Q: What chemical problem does this site pose for a binder?

A: It mixes several kinds of chemistry. The target, a bacterial tRNA/rRNA methyltransferase SpoU type domain-containing protein, presents a strand with aromatic side chains, flanked by loops and an acidic helix. A binder has to cover nonpolar surface while giving partners to the polar groups it takes away from water. All structures and binding outcomes here come from computation, and none is measured.

Q: The target sequence is: MKRFHRDFRRKNPIRHDIVVILQSVEYPANVGSIFRIADAARIEELVLTGIAPIPPNATVVKVGRHKDKCVPWRYTKEVEPPIAELRDDGYRIFAMEITDKARPYHEINWPTKVGLVVGHEDHGVTRATLAQCDDAVFVPMWGRGLSLNVHVALAIVLFHIRYQGLSASL

The starting minibinder, with 81 residues, is: MFTEEDEKERKKLKKKLMKFKKKIGHKVETDRPEYEVLEFTDKGLTFKVKSKKTGKEYNVYYNLEHASPRRLKKLIKLLEQ

The two are predicted to dock like this:
């Protein structure tokens, strides 16, 4: 199994630089799951903000399977400064939030430098933060439910971007 | 997460960054915020940041154990000022 993943990575280099910003994602199990997803998608950096629990929080580390040791990460109380920094560095910033201007993730022509903002489990991405973002994206659903757990929605979008990178070479 | 070339670059950049450990307590003034180094270990770097716009102060923590080459370059550039 280890050789299969290594061979795949060698044949399919990363084509998108992705930074994920957590706006006060509150529950340690969700933060842990996000660390595990971030490692699997090989994101560039995870930015934890606000009330987010951070390593070495026991649940974050345990649920994340110690992927806090593999994923570059940082913490800051406020979400605005890291968004401003990324925009200065040429990142397009997308909020994962349902708004009147939000587009389905699969309709986006994802740029090579992407920032994704994930909001609080209950309160989402704040209005002030949405105003800082270049765009908003959502995961379309065919069932009766209107939302997914934040780390599940993130995984869908991240792996779609990675899949789009595979297609870009064609 | 790091290729062999990325890991070589990481080691070089981290060695360069660690030369600034004597900057604990130093203030670095930029066009936008003022930075003061509060803690600096091989595991992490903490700044106190003061916004010139609002005067508000907050702390930012950078994990250095697994920082990317891009992040390390930015920190070096900041501390060289």
């Amino acid at each position: 199994m280890k050789r299969f993943h290594r061979d795949f990575r060698r044949k399919n280099p990363i084509r998108h630089d992705i930074v994920v910003i957590l706006q006060s994602v509150e529950y340690p199990a969700n933060v842990g799951s996000i660390f595990r997803i971030a490692d699997a998608a090989r994101i560039e950096e995870l930015v934890l903000t606000g009330i987010a629990p951070i390593p070495p929080n026991a649940t974050v580390v345990k649920v994340g399977r110690h992927k806090d040791k593999c994923v570059p990460w940082r913490y800051t109380k406020e979400v605005e400064p890291p968004i401003a920094e990324l925009r200065d560095d040429g990142y397009r910033i997308f909020a994962m939030e349902i708004t009147d201007k939000a587009r389905p993730y699969h309709e986006i022509n994802w740029p090579t430098k992407v920032g994704l903002v994930v909001g609080h489990e209950d309160h989402g991405v704040t209005r002030a933060t949405l105003a800082q973002c270049d765009d908003a994206v959502f995961v379309p659903m065919w069932g009766r439910g209107l939302s997914l757990n934040v780390h599940v929605a993130l995984a869908i979008v991240l792996f779609h971007i990675r899949y789009q990178g595979l297609s870009a070479s064609l | 997460m790091f290729t062999e070339e990325d890991e070589k670059e990481r080691k070089k950049l981290k060695k360069k960054l660690m030369k600034f450990k004597k900057k604990i307590g130093h203030k670095v003034e930029t066009d936008r915020p003022e930075y003061e180094v509060l803690e600096f270990t091989d595991k992490g770097l903490t700044f106190k940041v003061k916004s010139k716009k609002t005067g508000k102060e907050y702390n930012v923590y950078y994990n250095l154990e697994h920082a990317s080459p891009r992040r390390l370059k930015k920190l070096i550039k900041l501390l060289e000022q």

How do they meet?

A: The binder's fourth strand pairs with the target's strand at Trp73 and Tyr75, and its second helix faces the acidic patch. This design is the first reference. Each mutant edits the current reference and is compared with it.

Q: What happens with Met1→Gly/Asn63→Asp?

A: The mutant is predicted to bind worse and is set aside. In the reference, binder Met1 rests against target Arg42, Val71 and Pro72, while binder Asn63 lies against target Trp73 and shares a backbone hydrogen bond with it. The edits remove a nonpolar side chain and add a negative charge, but the mutant has no reliable placement, so neither can be singled out.

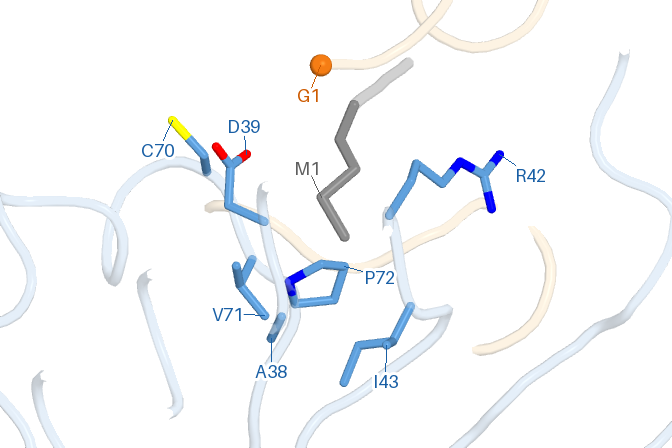
Met1→Gly near target Arg42, Val71 and Pro72, with the mutant laid onto the reference pose (old side chain gray, new one orange, target residues blue). Each close-up shows one of several predicted models, with close polar atoms joined by dashes; the text follows the consensus of the predictions, so the two can differ.

Q: And Arg32→Tyr/Asn63→Asp?

A: Predicted affinity falls, and the reference stays. Binder Arg32 forms a salt bridge with target Asp88, which a neutral tyrosine cannot reproduce. That may contribute, but Asp63 comes with it, and there is no dependable model of the complex to inspect.

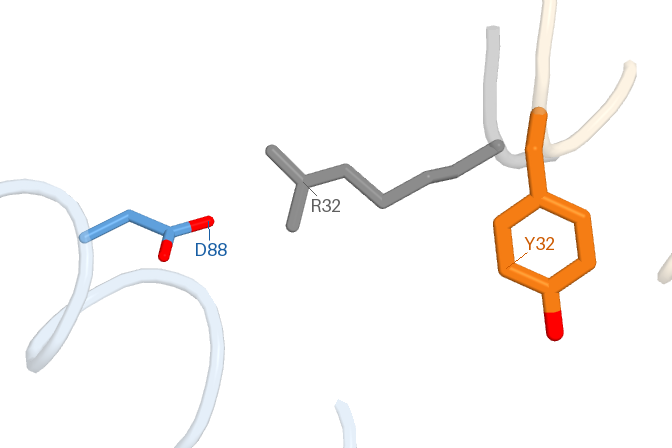
Arg32→Tyr beside target Asp88, with the mutant laid onto the reference pose.

Q: What does Tyr61→Val do?

A: It is disfavored by the calculation and dropped. Binder Tyr61 leans on target Trp73 and makes a backbone hydrogen bond to target Tyr75. Valine suits a strand but may be too short to reach the tryptophan. This is an inference, since the mutant's position on the target is uncertain.

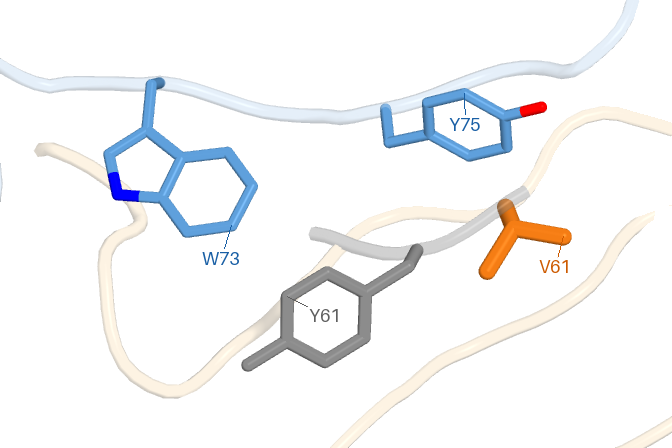
Tyr61→Val with target Trp73 and Tyr75.

Q: How does Arg32→Tyr/Lys74→Glu fare?

A: The modelled interaction gets weaker, so neither edit is kept. Binder Lys74 pairs with target Glu85 and Asp89, and binder Arg32 with target Asp88. No convincing complex emerges for the mutant. Removing positive charges and facing acids with another acid is a plausible cause, though each edit's share is unknown.

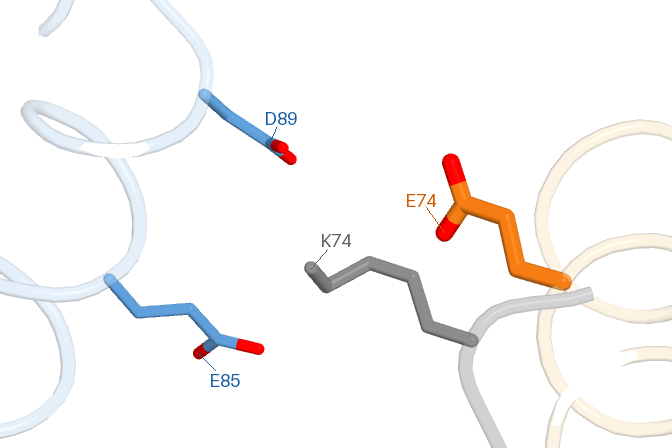
Lys74→Glu with target Glu85 and Asp89.

Q: What about His66→Thr?

A: Predicted affinity rises sharply, and this mutant becomes the reference. In the loop after the binder's fourth strand, His66 touches target Lys69 and hydrogen-bonds to its backbone. Thr66 nestles against target Lys69, Cys70 and Val71, and bonds to the backbone of Val71 instead. A short branched side chain, offering both a hydroxyl and a methyl, seems to fit more closely than the ring. Elsewhere, binder Glu65 gains a salt bridge to target Lys69, binder Ser68 a hydrogen bond to target Glu44, and binder Tyr58 contact with target Glu78.

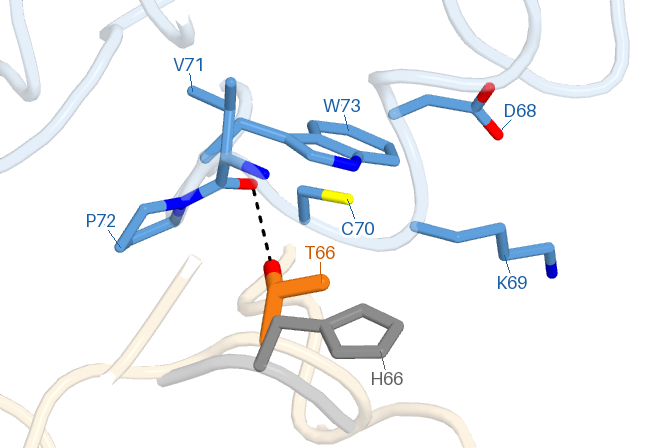
His66→Thr with target Lys69, Cys70 and Val71.

Q: With Thr66 in place, what comes of Tyr61→Lys?

A: It is predicted to be damaging, and Tyr61 stays. Binder Lys61 keeps the backbone bond to target Tyr75 but gives up the packing against target Trp73. Binder Tyr58 also loses touch with target Pro81. A flexible, charged chain appears to be a poor substitute for a flat ring beside tryptophan.

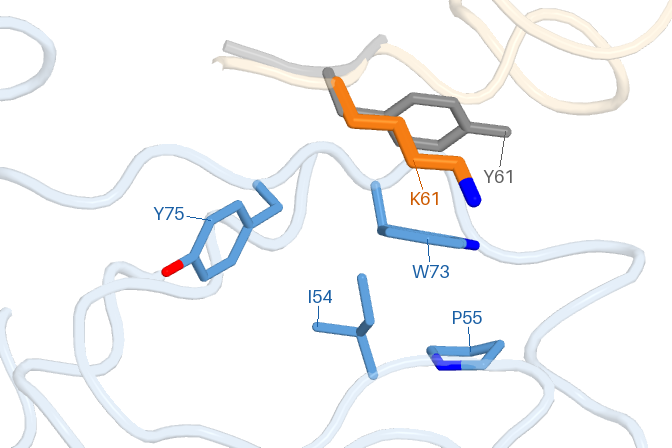
Tyr61→Lys with target Trp73 and Tyr75.

Q: And Asn63→Asp by itself?

A: The calculation strongly disfavors it, so Asn63 remains. The mutant cannot be placed with confidence, although aspartate is about the same size and could in principle keep the backbone bond to target Trp73. Partly burying a charge against that ring may be costly. This edit could also account for some of the loss in the earlier pairs containing it.

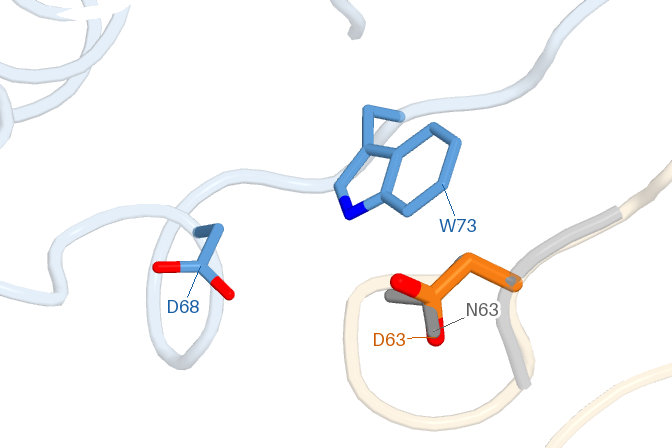
Asn63→Asp near target Asp68 and Trp73, with the mutant laid onto the reference pose.

Q: What is the result of Thr66→Asn?

A: The mutant is predicted to bind worse, and threonine is retained. Binder Asn66 hydrogen-bonds to the backbone of target Asp68, Lys69 and Val71, but loses threonine's packing against Cys70 and Val71. Binder Ser68 also lets go of target Glu44, and binder Arg70 of target Tyr91. Added hydrogen bonds apparently do not repay the loss of a close fit.

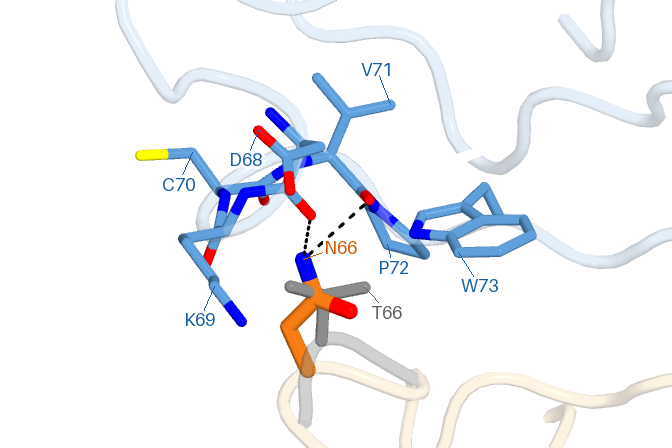
Thr66→Asn with target Asp68, Lys69, Cys70 and Val71.

Q: How about Arg70→Trp/Arg71→Tyr?

A: Predicted affinity falls steeply, and both arginines stay. On the binder's second helix, Arg70 forms a salt bridge with target Asp89 and lies against target Tyr91. Binder Arg71 pairs with target Glu45 and Glu85, while sitting against the like-charged target Arg74. The aromatic mutant has no trustworthy pose. Lost charge pairing probably outweighs any relief of repulsion, but the edits are not separated.

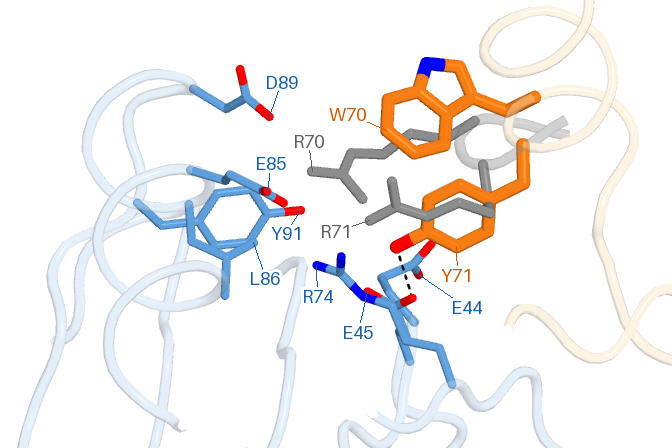
Arg70→Trp/Arg71→Tyr with target Glu45, Arg74, Glu85, Asp89 and Tyr91.

Q: What does Tyr61→Val do now that the reference carries Thr66?

A: The modelled interaction again gets weaker, and the edit is dropped. This time the contacts can be read: binder Val61 keeps the backbone bond to target Tyr75 and packs against that residue, but leaves target Trp73. As with lysine, the backbone pairing survives, which points to the ring's contact with tryptophan as the missing piece.

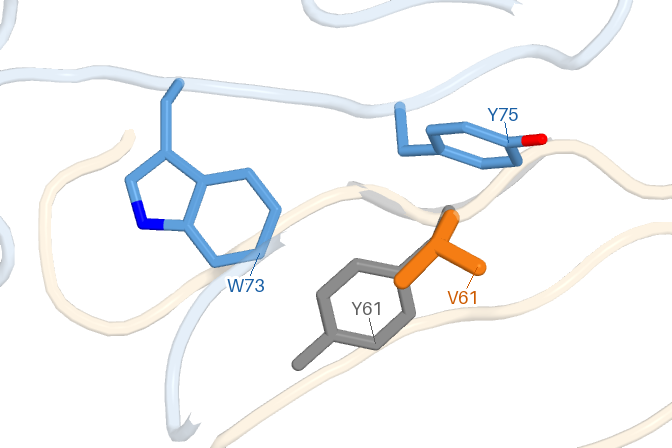
Tyr61→Val beside target Trp73 and Tyr75.

Q: And Phe2→Thr?

A: That is predicted to be very damaging, so Phe2 is kept. In the binder's N-terminal loop, its ring sits against target Pro72, a common pairing for aromatic side chains. Threonine offers much less nonpolar surface, which may matter, but without a reliable complex the size of the loss is unexplained.

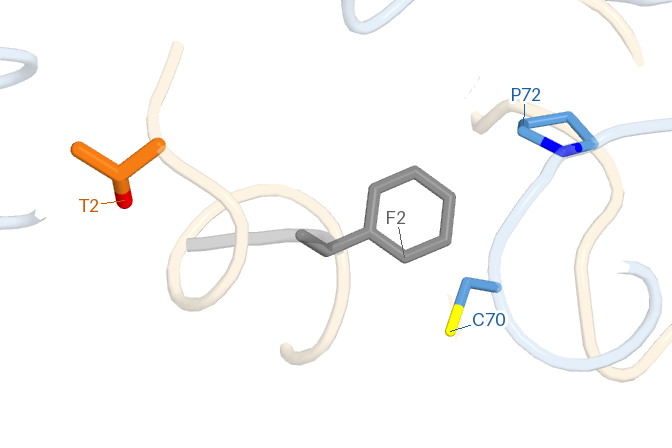
Phe2→Thr near target Cys70 and Pro72, with the mutant laid onto the reference pose.

Q: What happens with Pro33→Tyr?

A: The mutant is predicted to bind far better and takes over as the reference. Pro33, in the binder's second strand, has no consistent contact with the target, whereas Tyr33 reaches target Pro81. The ring probably helps by covering proline's nonpolar surface, and removing the binder's proline may also ease its strand. Meanwhile, target Glu85 trades its salt bridge with binder Lys74 for one with binder Arg70, which also comes against target Glu44.

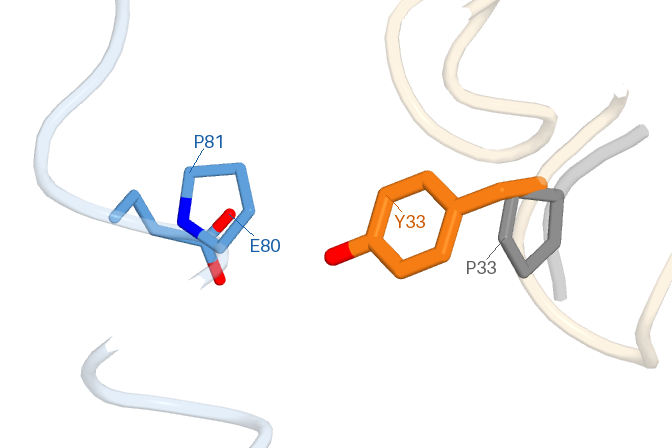
Pro33→Tyr with target Glu80 and Pro81.

Q: With Tyr33 and Thr66 present, how does Met1→Gly fare alone?

A: It is predicted to be tolerated, with about the same outcome, so the reference keeps Met1. Methionine's contacts with target Arg42, Cys70, Val71 and Pro72 shrink to a glancing touch on Arg42, while binder Asn59 gains a backbone hydrogen bond to target Lys77. A side chain with many neighbours can thus appear dispensable, at least in this background.

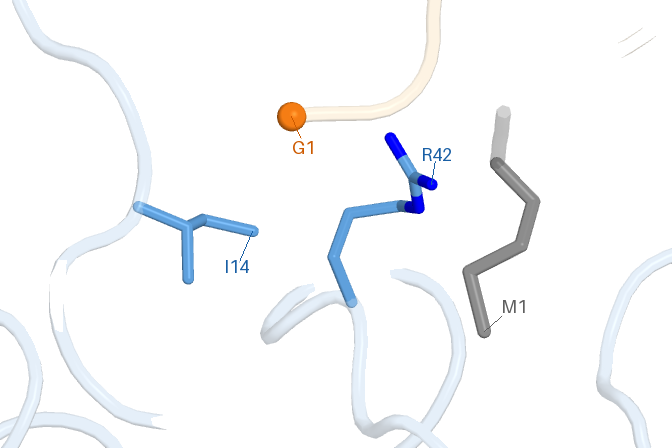
Met1→Gly near target Ile14 and Arg42, with the reference binder laid onto the mutant's pose.

Q: What about Thr66→Phe?

A: The modelled interaction gets much weaker, and Thr66 stays. Binder Phe66 touches only target Lys69, losing the packing against Cys70 and Val71 and the bond to Val71's backbone. The salt bridge from binder Glu65 to target Lys69 goes too. The ring has no hydroxyl and, like histidine, seems too bulky to settle here.

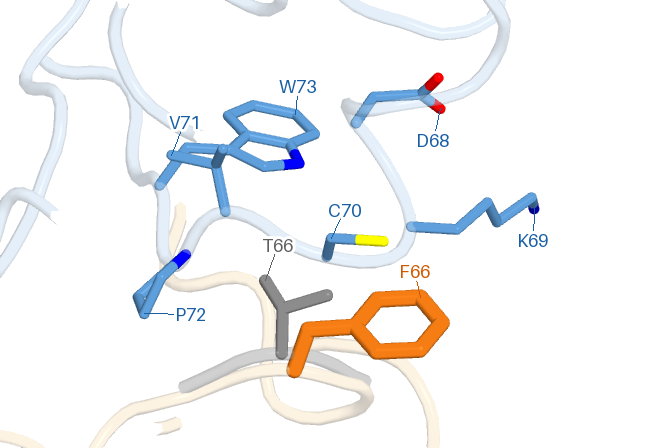
Thr66→Phe with target Lys69, Cys70 and Val71.

Q: And Tyr58→Trp/Val60→Glu?

A: The pair is favored by the calculation and joins the reference. Both lie in the binder's fourth strand. Trp58 keeps tyrosine's contacts with target Glu78 and Pro81, adding packing against target Lys77 and a hydrogen bond to target Thr76. Binder Glu60 touches Thr76 as valine does, but also hydrogen-bonds to it and forms a salt bridge with target Arg74. Nearby, binder Lys56 meets target Glu78, binder Asn59 pairs its backbone with target Lys77, and binder Tyr62 hydrogen-bonds to target Arg74. The broader ring and the complementary charge may both help, but neither can be credited alone.

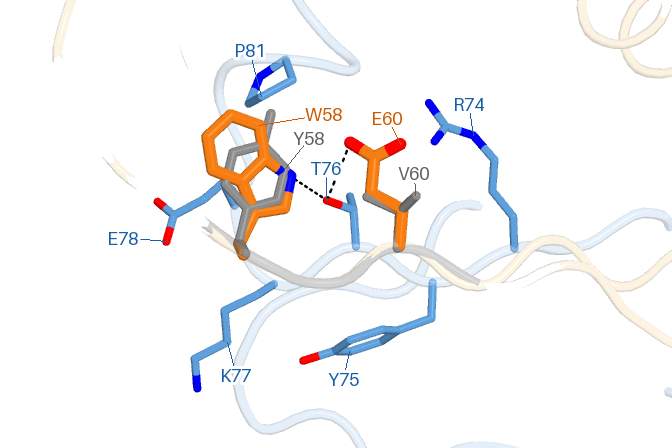
Tyr58→Trp/Val60→Glu with target Arg74, Thr76, Lys77, Glu78 and Pro81.

Q: What comes of Arg32→Lys/Asn63→Ile?

A: Predicted affinity falls, and the reference stands. Binder Lys32 keeps the positive charge but only grazes target Asp88, perhaps for lack of arginine's reach. Binder Ile63 still lies against target Trp73, yet the backbone hydrogen bond is gone. Binder Lys56 also loses its packing against target Glu78. Either edit could be responsible.

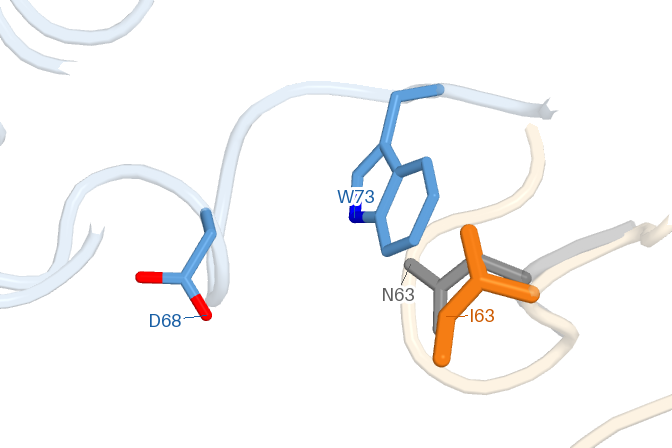
Asn63→Ile with target Asp68 and Trp73.

Q: Which design comes out best overall?

A: The one carrying Pro33→Tyr/Tyr58→Trp/Val60→Glu/His66→Thr. It is predicted to bind far better than the start, and its interface is modelled with confidence.

Its sequence is: MFTEEDEKERKKLKKKLMKFKKKIGHKVETDRYEYEVLEFTDKGLTFKVKSKKTGKEWNEYYNLETASPRRLKKLIKLLEQ

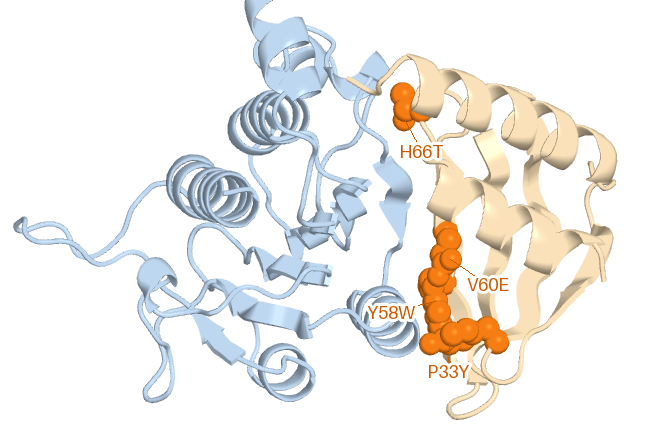
The whole final complex, with the target pale blue, the binder pale orange and the side chains that differ from the start as orange spheres.

Q: So what does this target want from a binder?

A: The predictions favor a strand paired with the backbone of target Trp73, Tyr75 and Lys77, with binder Tyr61 and a neutral Asn63 against the tryptophan. Along that strand they favor binder Trp58 and Glu60 together, a broad ring and an acid facing target Arg74. In the following loop they prefer a compact Thr66 that both packs and hydrogen-bonds. They also favor aromatic rings on the target's prolines, binder Phe2 on Pro72 and binder Tyr33 on Pro81. Basic side chains at binder positions 32, 70, 71 and 74 appear to suit the target's acids, although that evidence comes only from paired edits.

On the binder, the predictions argue against aspartate at 63, valine or lysine at 61, threonine at 2, and histidine, phenylalanine or asparagine at 66. They also discourage replacing the positive charges that face the target's acidic helix with aromatic or acidic side chains.